Researcher: The target is a YdhG-like domain-containing protein from Mycoplasmatota.

Target sequence: MEITSTHIDNYLSTLEPNRLEDILVLTNLLSKVTGRSPKLWGSSIIGYGNLFYKYSTNTSGHMPIIGLSSRKQAITLYLSYDVNQFDILSSLGKYTTGKGCLYIKKLDDVHLDILEKLLYQVYDHVLNLDFVKLVD

Starting nanobody, numbered sequentially along the chain: EVQLVESGGGLVQPGGSLRLSCAASGFTFSEYSMSWVRQAPGKGLEWVATINQLAYDKDYVDSVKGRFTISRDNAKKSLYLQMNSLRAEDTAVYYCAKTVFFGFVVDSRGQGTLVTVSS

Predicted structure:
């Protein structure tokens, strides 16, 4: 999955009003946390930052530091790491997790101050992964 | 050892359909996102589609949206790509890929299966 030249506003224009409100809060929060502007990856993933990764001589590519998407079932945060290792998750509110992902039905289900702290911890963790380098 | 074996490729006319399959072994299939990537003759690799571990988070490159459907069966350790309304530009070798970070990072891929769309 790769970064695109498509302007993020084109993607945002497809969102329903209540979902758009939540996504705009999150895009501003992620810009604050990462110090970066959002870019569209694939067709529907808003990514922040650009890392080069290399697992082996034959597997390399690019990835964002943190990703965000609006899915029909949930707002998805792509955090790349097992977020269950972060103790502050117990204070976040109502969510579910997958491997490297955090799922939230709506922002009102979570405490934004806790989410901000989590995102800073994820940001620091991802930048310290042994197999990545910043290229932005 | 990770093994990914693609099948279901072949020759099809424009407007036709194919279903690709991928058999996975050597890792815990249900813990990874999976992707299809393709390589047209003389071109680089292009990401096609990704599906998360629980099969509810899916994404597609714009050129295949509405025509292709990615799916998985964790009990059978299998990944699928249903390709409808095929076009000449879909001609490529299709690779099954074990991915992390929802398809941003390719960890491993198979040998591929050839799809040729020609009148």
């Amino acid at each position: 999955m790769e970064i695109t030249s498509t302007h993020i506003d084109n993607y945002l224009s497809t969102l329903e009003p209540n979902r758009l409100e939540d996504i705009l809060v999150l895009t501003n929060l992620l810009s604050k946390v990462t110090g970066r502007s959002p870019k569209l990856w694939g067709s529907s993933i808003i990514g922040y930052g650009n890392l080069f990764y290399k697992y082996s001589t034959n597997t390399s590519g690019h990835m964002p530091i943190i990703g965000l998407s609006s899915r029909k079932q949930a707002i998805t945060l792509y955090l790349s790491y097992d977020v269950n290792q972060f103790d502050i998750l117990s204070s976040l509110g109502k969510y579910t997790t997958g491997k490297g992902c955090l799922y939230i039905k709506k922002l009102d289900d979570v405490h934004l101050d806790i989410l901000e702290k989590l995102l800073y911890q994820v940001y620091d963790h991802v930048l310290n992964l042994d197999f990545v380098k910043l290229v932005d | 050892e990770v093994q990914l074996v693609e099948s279901g490729g072949g020759l099809v006319q424009p407007g036709g359909s194919l279903r690709l399959s991928c058999a996975a072994s050597g890792f815990t299939f249900s813990e990874y996102s999976m992707s299809w990537v393709r390589q047209a003759p003389g071109k680089g690799l292009e990401w096609v589609a990704t599906i998360n571990q629980l099969a509810y988070d899916k994404d597609y490159v714009d050129s295949v949206k509405g025509r292709f459907t990615i799916s998985r069966d964790n009990a059978k350790k299998s990944l699928y790509l249903q390709m409808n309304s095929l076009r000449a530009e879909d001609t490529a070798v299709y690779y099954c890929a074990k991915t992390v970070f929802f398809g941003f990072v390719v960890d491993s891929r198979g040998q591929g299966t050839l799809v040729t769309v020609s009148s």

Modeller: All structures and binding outcomes here are computed predictions, and none is measured in an assay.

Researcher: The binder's Y56, in CDR2, rests against target Y103. Is Y56→W expected to increase affinity?

Modeller: Yes, a large increase is expected. Tryptophan keeps that contact and also reaches target R71 and Q73, while binder F104 picks up target Y78. The broader ring probably covers this patch more fully. This candidate becomes the working design.

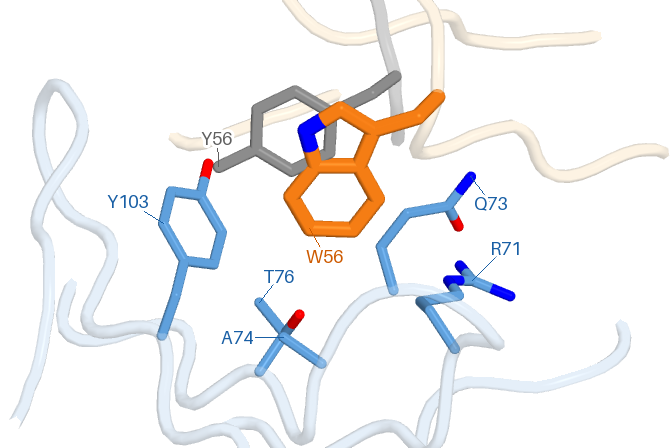
Y56→W, with the old side chain in gray, the new one in orange, and target R71, Q73, A74, T76 and Y103 in blue. These views use one predicted model apiece and draw its polar contacts as dashes; the text goes by what most predictions agree on, which may be fewer bonds.

Researcher: In CDR3, F102 nestles against target M1, I45 and Y78. Does F102→H do anything to binding at all?

Modeller: Yes, it is predicted to weaken it. Histidine retains only target Y78, and binder F104 loses its hold on that tyrosine. A smaller, more polar ring is probably a poor partner for methionine and isoleucine, so F102 stays.

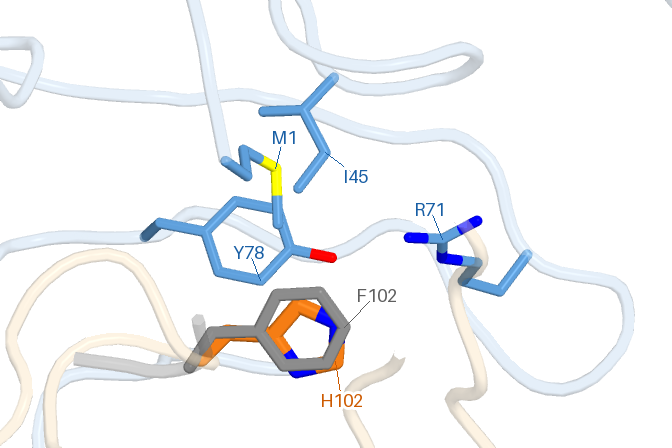
F102→H beside target M1, I45, R71 and Y78.

Researcher: Binder G103 makes a backbone-to-backbone hydrogen bond with target M1. Following G103→R, how does the candidate compare with the working design?

Modeller: It is predicted to bind worse. Arginine leans on M1, but the backbone bond disappears. Binder E31 and Q53 gain hydrogen bonds, yet framework W47 leaves target M1 and G42, and binder D57 loses its bond to target Y78. Making room for a long side chain may shift the whole binder. Glycine is kept.

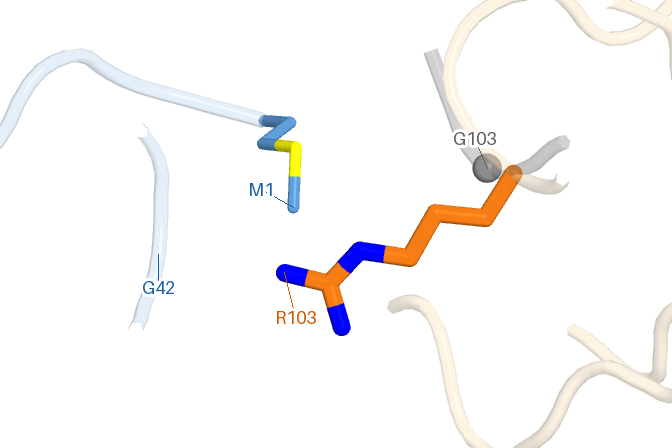
G103→R with target M1 and G42.

Researcher: K58, in CDR2, only grazes target R71. Good or bad for binding: K58→W?

Modeller: Bad, by prediction. Tryptophan finds no lasting partner. Some contacts form elsewhere, but binder W47 parts from target G42, and the hydrogen bonds from binder D57 and Y60 to target Y78 and S43 go. The bulk may disturb its neighbours without adding any grip of its own, and lysine stays.

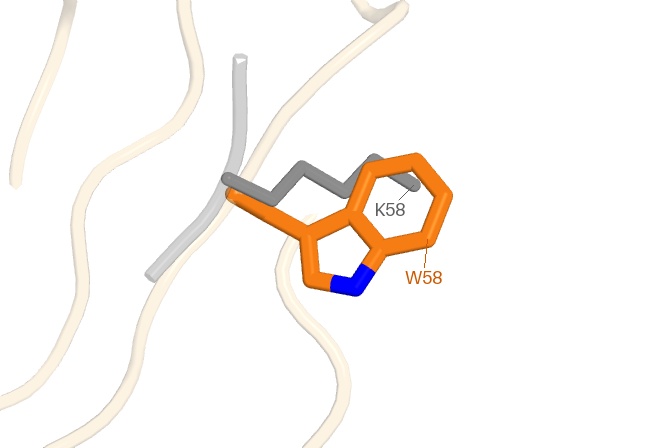
K58→W, with no target residue near enough to be drawn.

Researcher: Binder W56 lies against target R71, Q73 and Y103. So if I introduce W56→L, does binding go down?

Modeller: Yes, predicted binding drops. Leucine makes no stable contact with the target. Hydrophobicity alone seems insufficient here, probably because the patch calls for the reach and flat face of a ring. W56 remains.

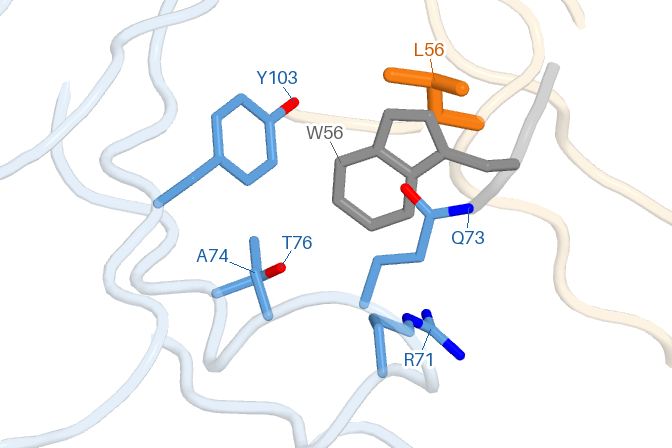
W56→L with target R71, Q73, A74, T76 and Y103.

Researcher: D57, in CDR2, sits against target R71, forms a salt bridge with it and hydrogen-bonds to Y78. F104, in CDR3, touches target M1, W41, I45, P64 and Y78, and its backbone bonds to target Y53. Briefly, how does D57→Y with F104→M fare?

Modeller: It is predicted to fare far worse than the working design, and neither substitution is kept. The binder cannot be placed reliably, so there are no new contacts to read. Losing the charge pair with R71 is a plausible cause, but this candidate cannot separate the two changes.

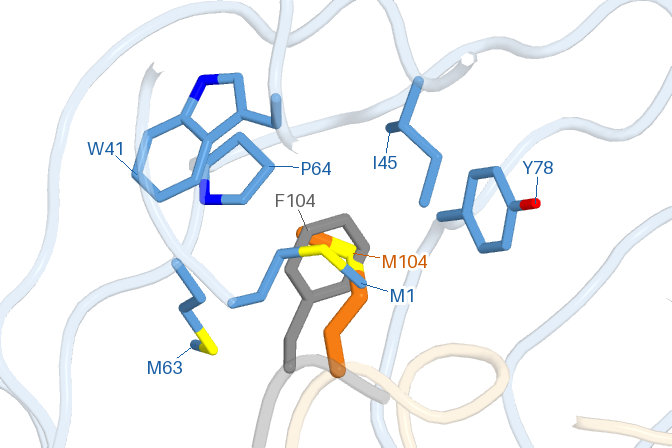
F104→M among target M1, W41, I45, M63, P64 and Y78.

Researcher: D59, in CDR2, hydrogen-bonds to target S43 and S44, and binder G103 has its backbone bond to target M1. Are D59→G and G103→A together expected to increase affinity?

Modeller: No; a large decrease is expected, and no dependable arrangement of the complex emerges. Glycine removes the side chain that meets the serines, while alanine may restrict the CDR3 backbone. Either could be responsible, and both are set aside.

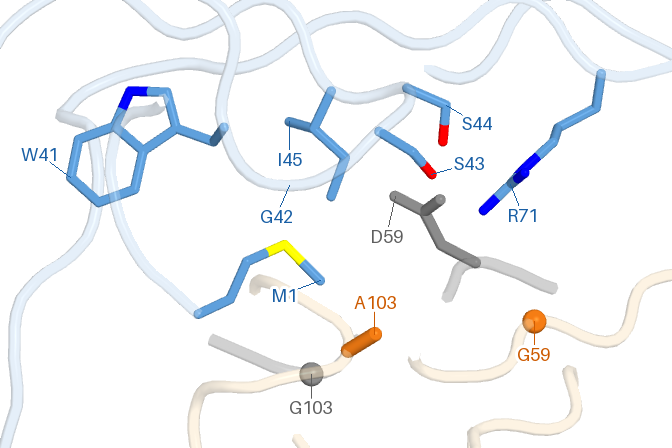
D59→G and G103→A near target M1, G42, S43, S44 and R71.

Researcher: Back at binder F102, which contacts target M1, I45 and Y78, does F102→V affect binding?

Modeller: Yes, it greatly weakens predicted binding, leaving the binder's placement uncertain. Valine is hydrophobic but short and branched, and probably cannot span those residues. Taken with histidine, this suggests the site needs a large nonpolar ring. Phenylalanine stays.

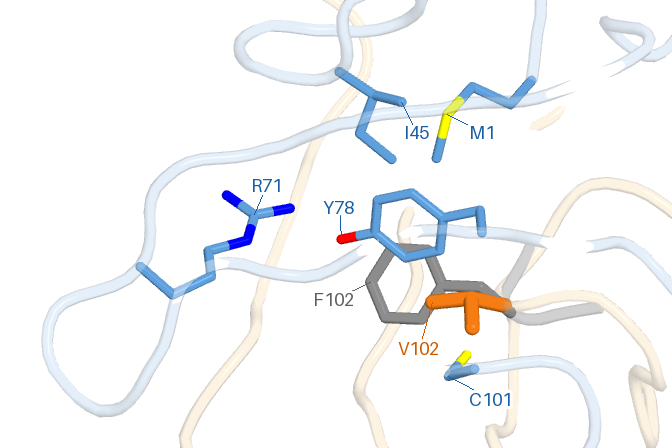
F102→V with target M1, I45, R71, Y78 and C101.

Researcher: Following W56→Q, which replaces the binder's ring against target R71, Q73 and Y103, how does binding compare with the working design?

Modeller: It is computed to be worse. Like leucine, glutamine settles on no target residue. Neither an aliphatic nor a flexible polar side chain replaces tryptophan, which points to aromatic surface as the useful feature. W56 is retained.

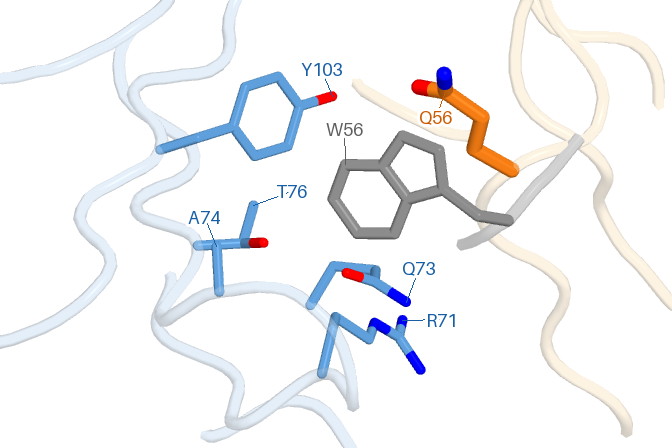
W56→Q beside target R71, Q73, A74, T76 and Y103.

Researcher: Binder D59 bonds to target S43 and S44, and F101, in CDR3, rests on target S80. Good or bad: D59→R with F101→R?

Modeller: Very bad for predicted binding, with no trustworthy picture of the complex. Arginine at 59 could be repelled by nearby target R71, and at 101 it would bring charge into largely nonpolar surroundings. Their separate effects are unknown, and neither carries forward.

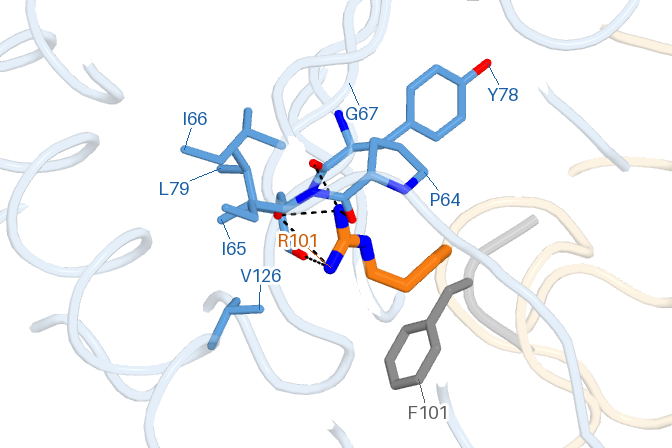
F101→R among target P64, I65, I66, Y78, L79 and V126.

Researcher: N52, in CDR2, just brushes target Y103. Binder F104 meets target M1, W41, I45, P64 and Y78, with a backbone bond to Y53. If I introduce N52→M and F104→L, does binding go down?

Modeller: Yes, it falls steeply in the prediction. M52 reaches target Y78, and L104 touches target M1, M63 and P64 while keeping the backbone bond. Despite gains elsewhere, binder F102 loses target M1 and I45, and binder W47 loses G42. Dislodging F102 may be the cost, though neither substitution can be singled out. Both are dropped.

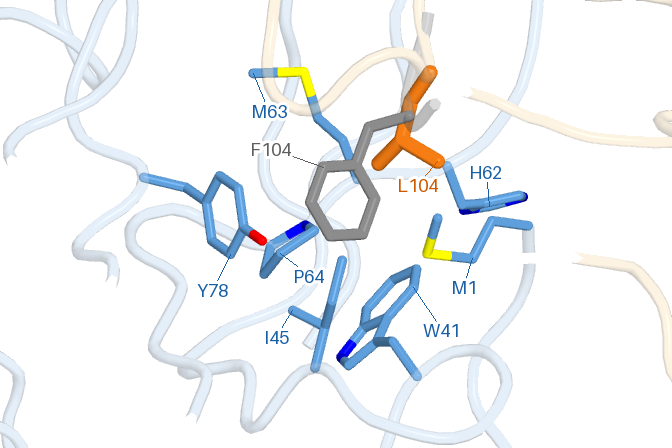
F104→L with target M1, W41, I45, M63, P64 and Y78.

Researcher: Binder D57 has its salt bridge to target R71 and hydrogen bond to Y78. How does D57→I fare against the working design?

Modeller: It is predicted to fare worse. Isoleucine lies against target R71 and Y103 but can make neither polar interaction, and binder W56 loses contact with R71. Packing apparently cannot replace the carboxylate, so D57 stays.

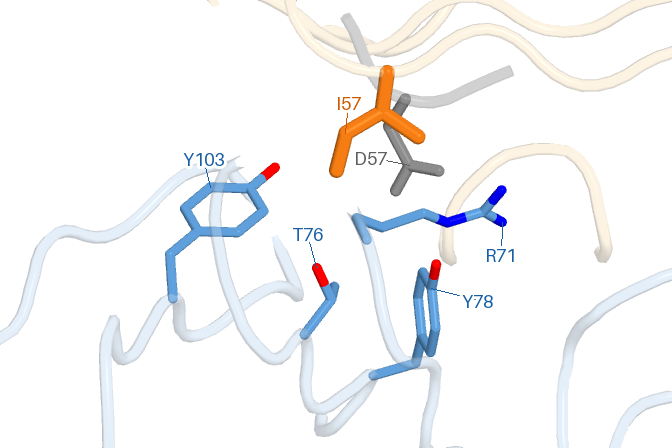
D57→I beside target R71, T76, Y78 and Y103.

Researcher: Q53, in CDR2, has only glancing contact with target G98, K99 and Y103, while binder D59 bonds to target S43 and S44. Is Q53→N with D59→N expected to increase affinity?

Modeller: Yes, an increase is expected. N53 hydrogen-bonds to target Y103 and the backbone of T97, and N59 trades the serines for target R71. Binder L54 and W56 gain packing against target Y103 and A74 respectively, although some contacts go, including binder G103's bond to M1. CDR2 may seat better this way, but the credit belongs to the pair. Both enter the working design.

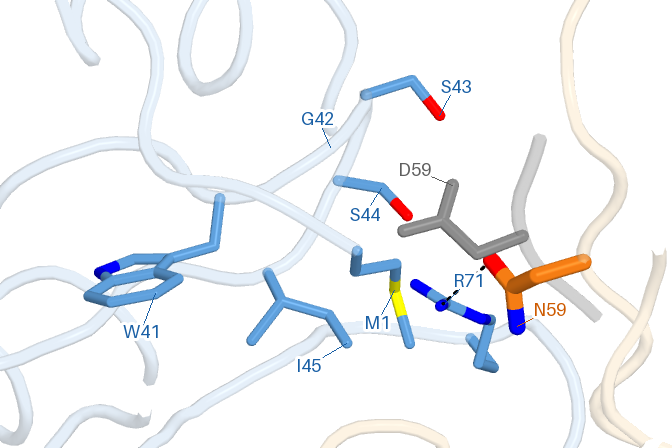
D59→N near target G42, S43, S44 and R71.

Researcher: D107, in CDR3, skims target Y55 and T57. Does D107→M do anything to binding?

Modeller: Not really, it is predicted to be neutral. Methionine settles against target Y55 as binder V105 moves from there to target Y81. Binder D57 and N59 lose their hydrogen bonds to target Y78 and R71. Gains and losses may cancel, and D107 stays.

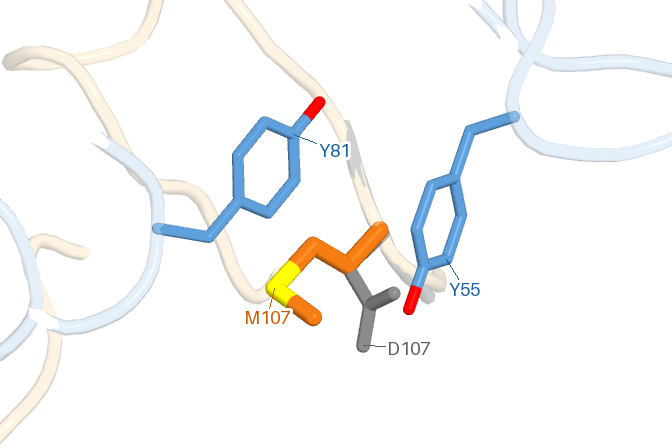
D107→M with target Y55 and Y81.

Researcher: Y32, in CDR1, lies along target K99. Binder F104 now touches target M1, W41, M63 and P64, and still has its backbone bond to Y53. Following Y32→L and F104→M, how does the candidate compare?

Modeller: Its modelled binding is far worse than the working design's. L32 still meets K99. M104 contacts target M1, I45 and P64 without the backbone bond, and binder D57 loses its bond to target Y78. These modest changes do not readily explain so large a fall or show which substitution causes it. Neither is kept.

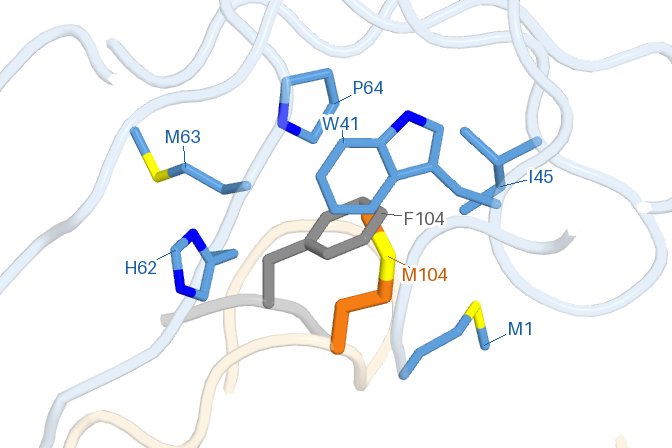
F104→M beside target M1, W41, I45, H62, M63 and P64.

Researcher: Binder D57 still pairs with target R71 and bonds to Y78. Good or bad: D57→Y alone?

Modeller: Very bad, according to the prediction. Tyrosine touches R71 but makes neither the salt bridge nor the bond to Y78. Binder N52 and N59 also lose hydrogen bonds to target Y103 and R71. As with isoleucine, removing the negative charge seems to unsettle neighbouring CDR2 contacts. Aspartate remains.

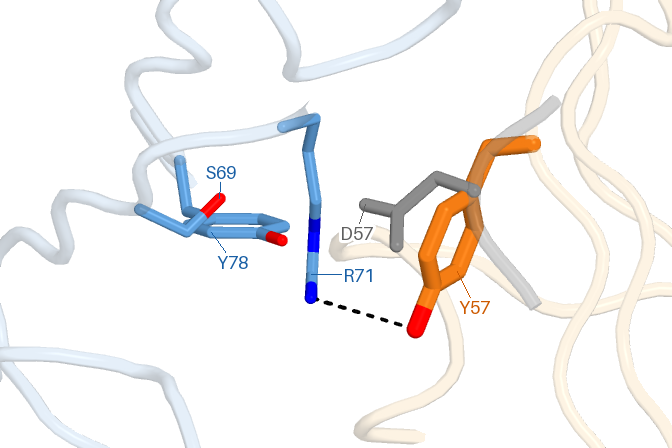
D57→Y with target S69, R71 and Y78.

Researcher: V105, in CDR3, sits against target Y53 and Y55. If I introduce V105→L, does binding go down?

Modeller: No, predicted binding holds steady. Leucine keeps both tyrosines and reaches target F131, while binder N52 loses its bond to target Y103. This aromatic patch seems to accept either aliphatic side chain. The working design keeps valine.

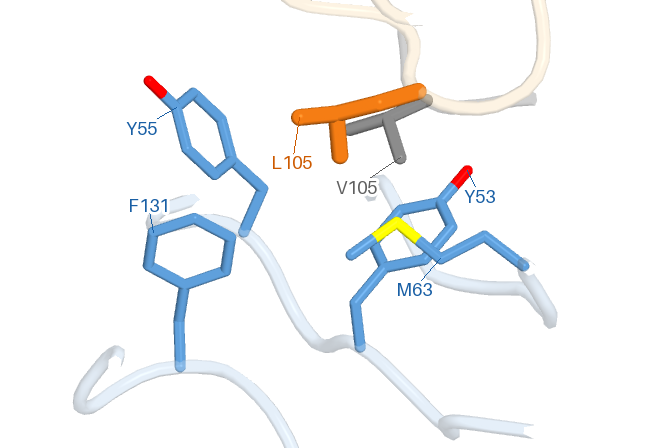
V105→L among target Y53, Y55, M63 and F131.

Researcher: Binder F104 contacts target M1, W41, M63 and P64, with its backbone bonded to target Y53. How does F104→R fare against the working design?

Modeller: It is predicted to fare better. Arginine keeps only M1, but binder F102 gains target M63, I66 and G67. Binder E31's packing against target K99 and D57's bond to target Y78 are lost. A flexible side chain that is comfortable in solvent may let F102 sink further into the hydrophobic surface. R104 joins the working design.

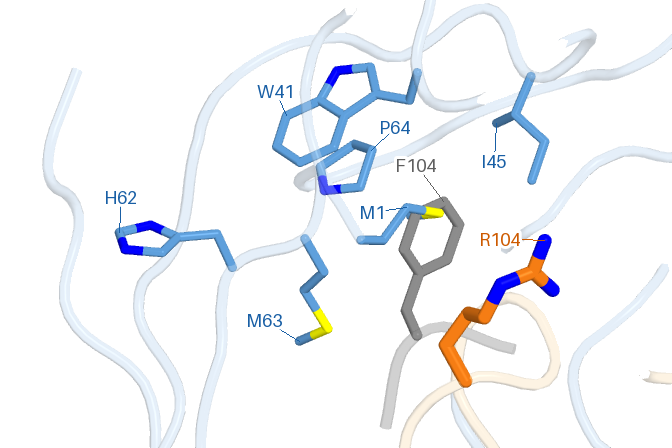
F104→R with target M1, W41, I45, H62, M63 and P64.

Researcher: Which candidate ranks best overall?

Modeller: The one carrying Q53→N, Y56→W, D59→N and F104→R. It is predicted to bind far better than the starting nanobody, with a confidently modelled interface.

Its sequence: EVQLVESGGGLVQPGGSLRLSCAASGFTFSEYSMSWVRQAPGKGLEWVATINNLAWDKNYVDSVKGRFTISRDNAKKSLYLQMNSLRAEDTAVYYCAKTVFFGRVVDSRGQGTLVTVSS

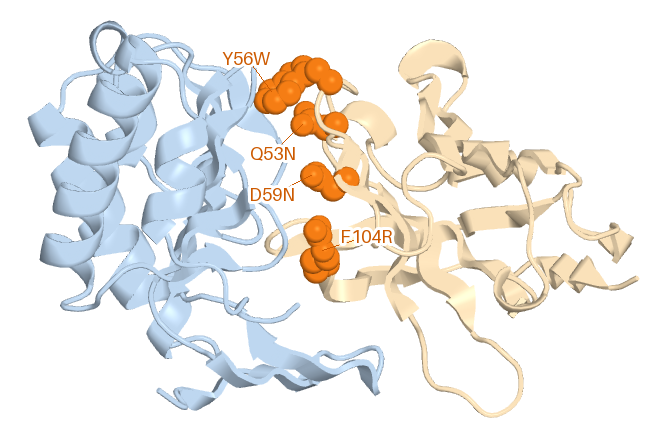
The whole final complex, with the target in pale blue, the binder in pale orange and the side chains that differ from the start as orange spheres.

Researcher: What does this target want from a binder?

Modeller: The predictions favor an interface carried by CDR2 and CDR3. In CDR2, they favor a broad aromatic ring at 56, against target R71, Q73, A74 and Y103, and aspartate at 57 to pair with R71. Asparagines at 53 and 59 are favored together, supplying hydrogen bonds to target T97, Y103 and R71.

In CDR3, they favor phenylalanine at 102 against the target's hydrophobic surface around M1, I45 and Y78, followed by glycine at 103. Arginine outranks phenylalanine at 104 despite touching less of the target, and 105 accepts valine or leucine. Binder F101 adds packing around target Y81 and F131, and CDR1's E31 and Y32 hold target K99, though no candidate isolates their contributions.

The predictions argue against leucine or glutamine at 56, losing the charge at 57, tryptophan at 58, a smaller or more polar residue at 102, and arginine at 103. Methionine and leucine at 104, and glycine and arginine at 59, appear only in pairs that rank far worse, so their individual effects remain uncertain.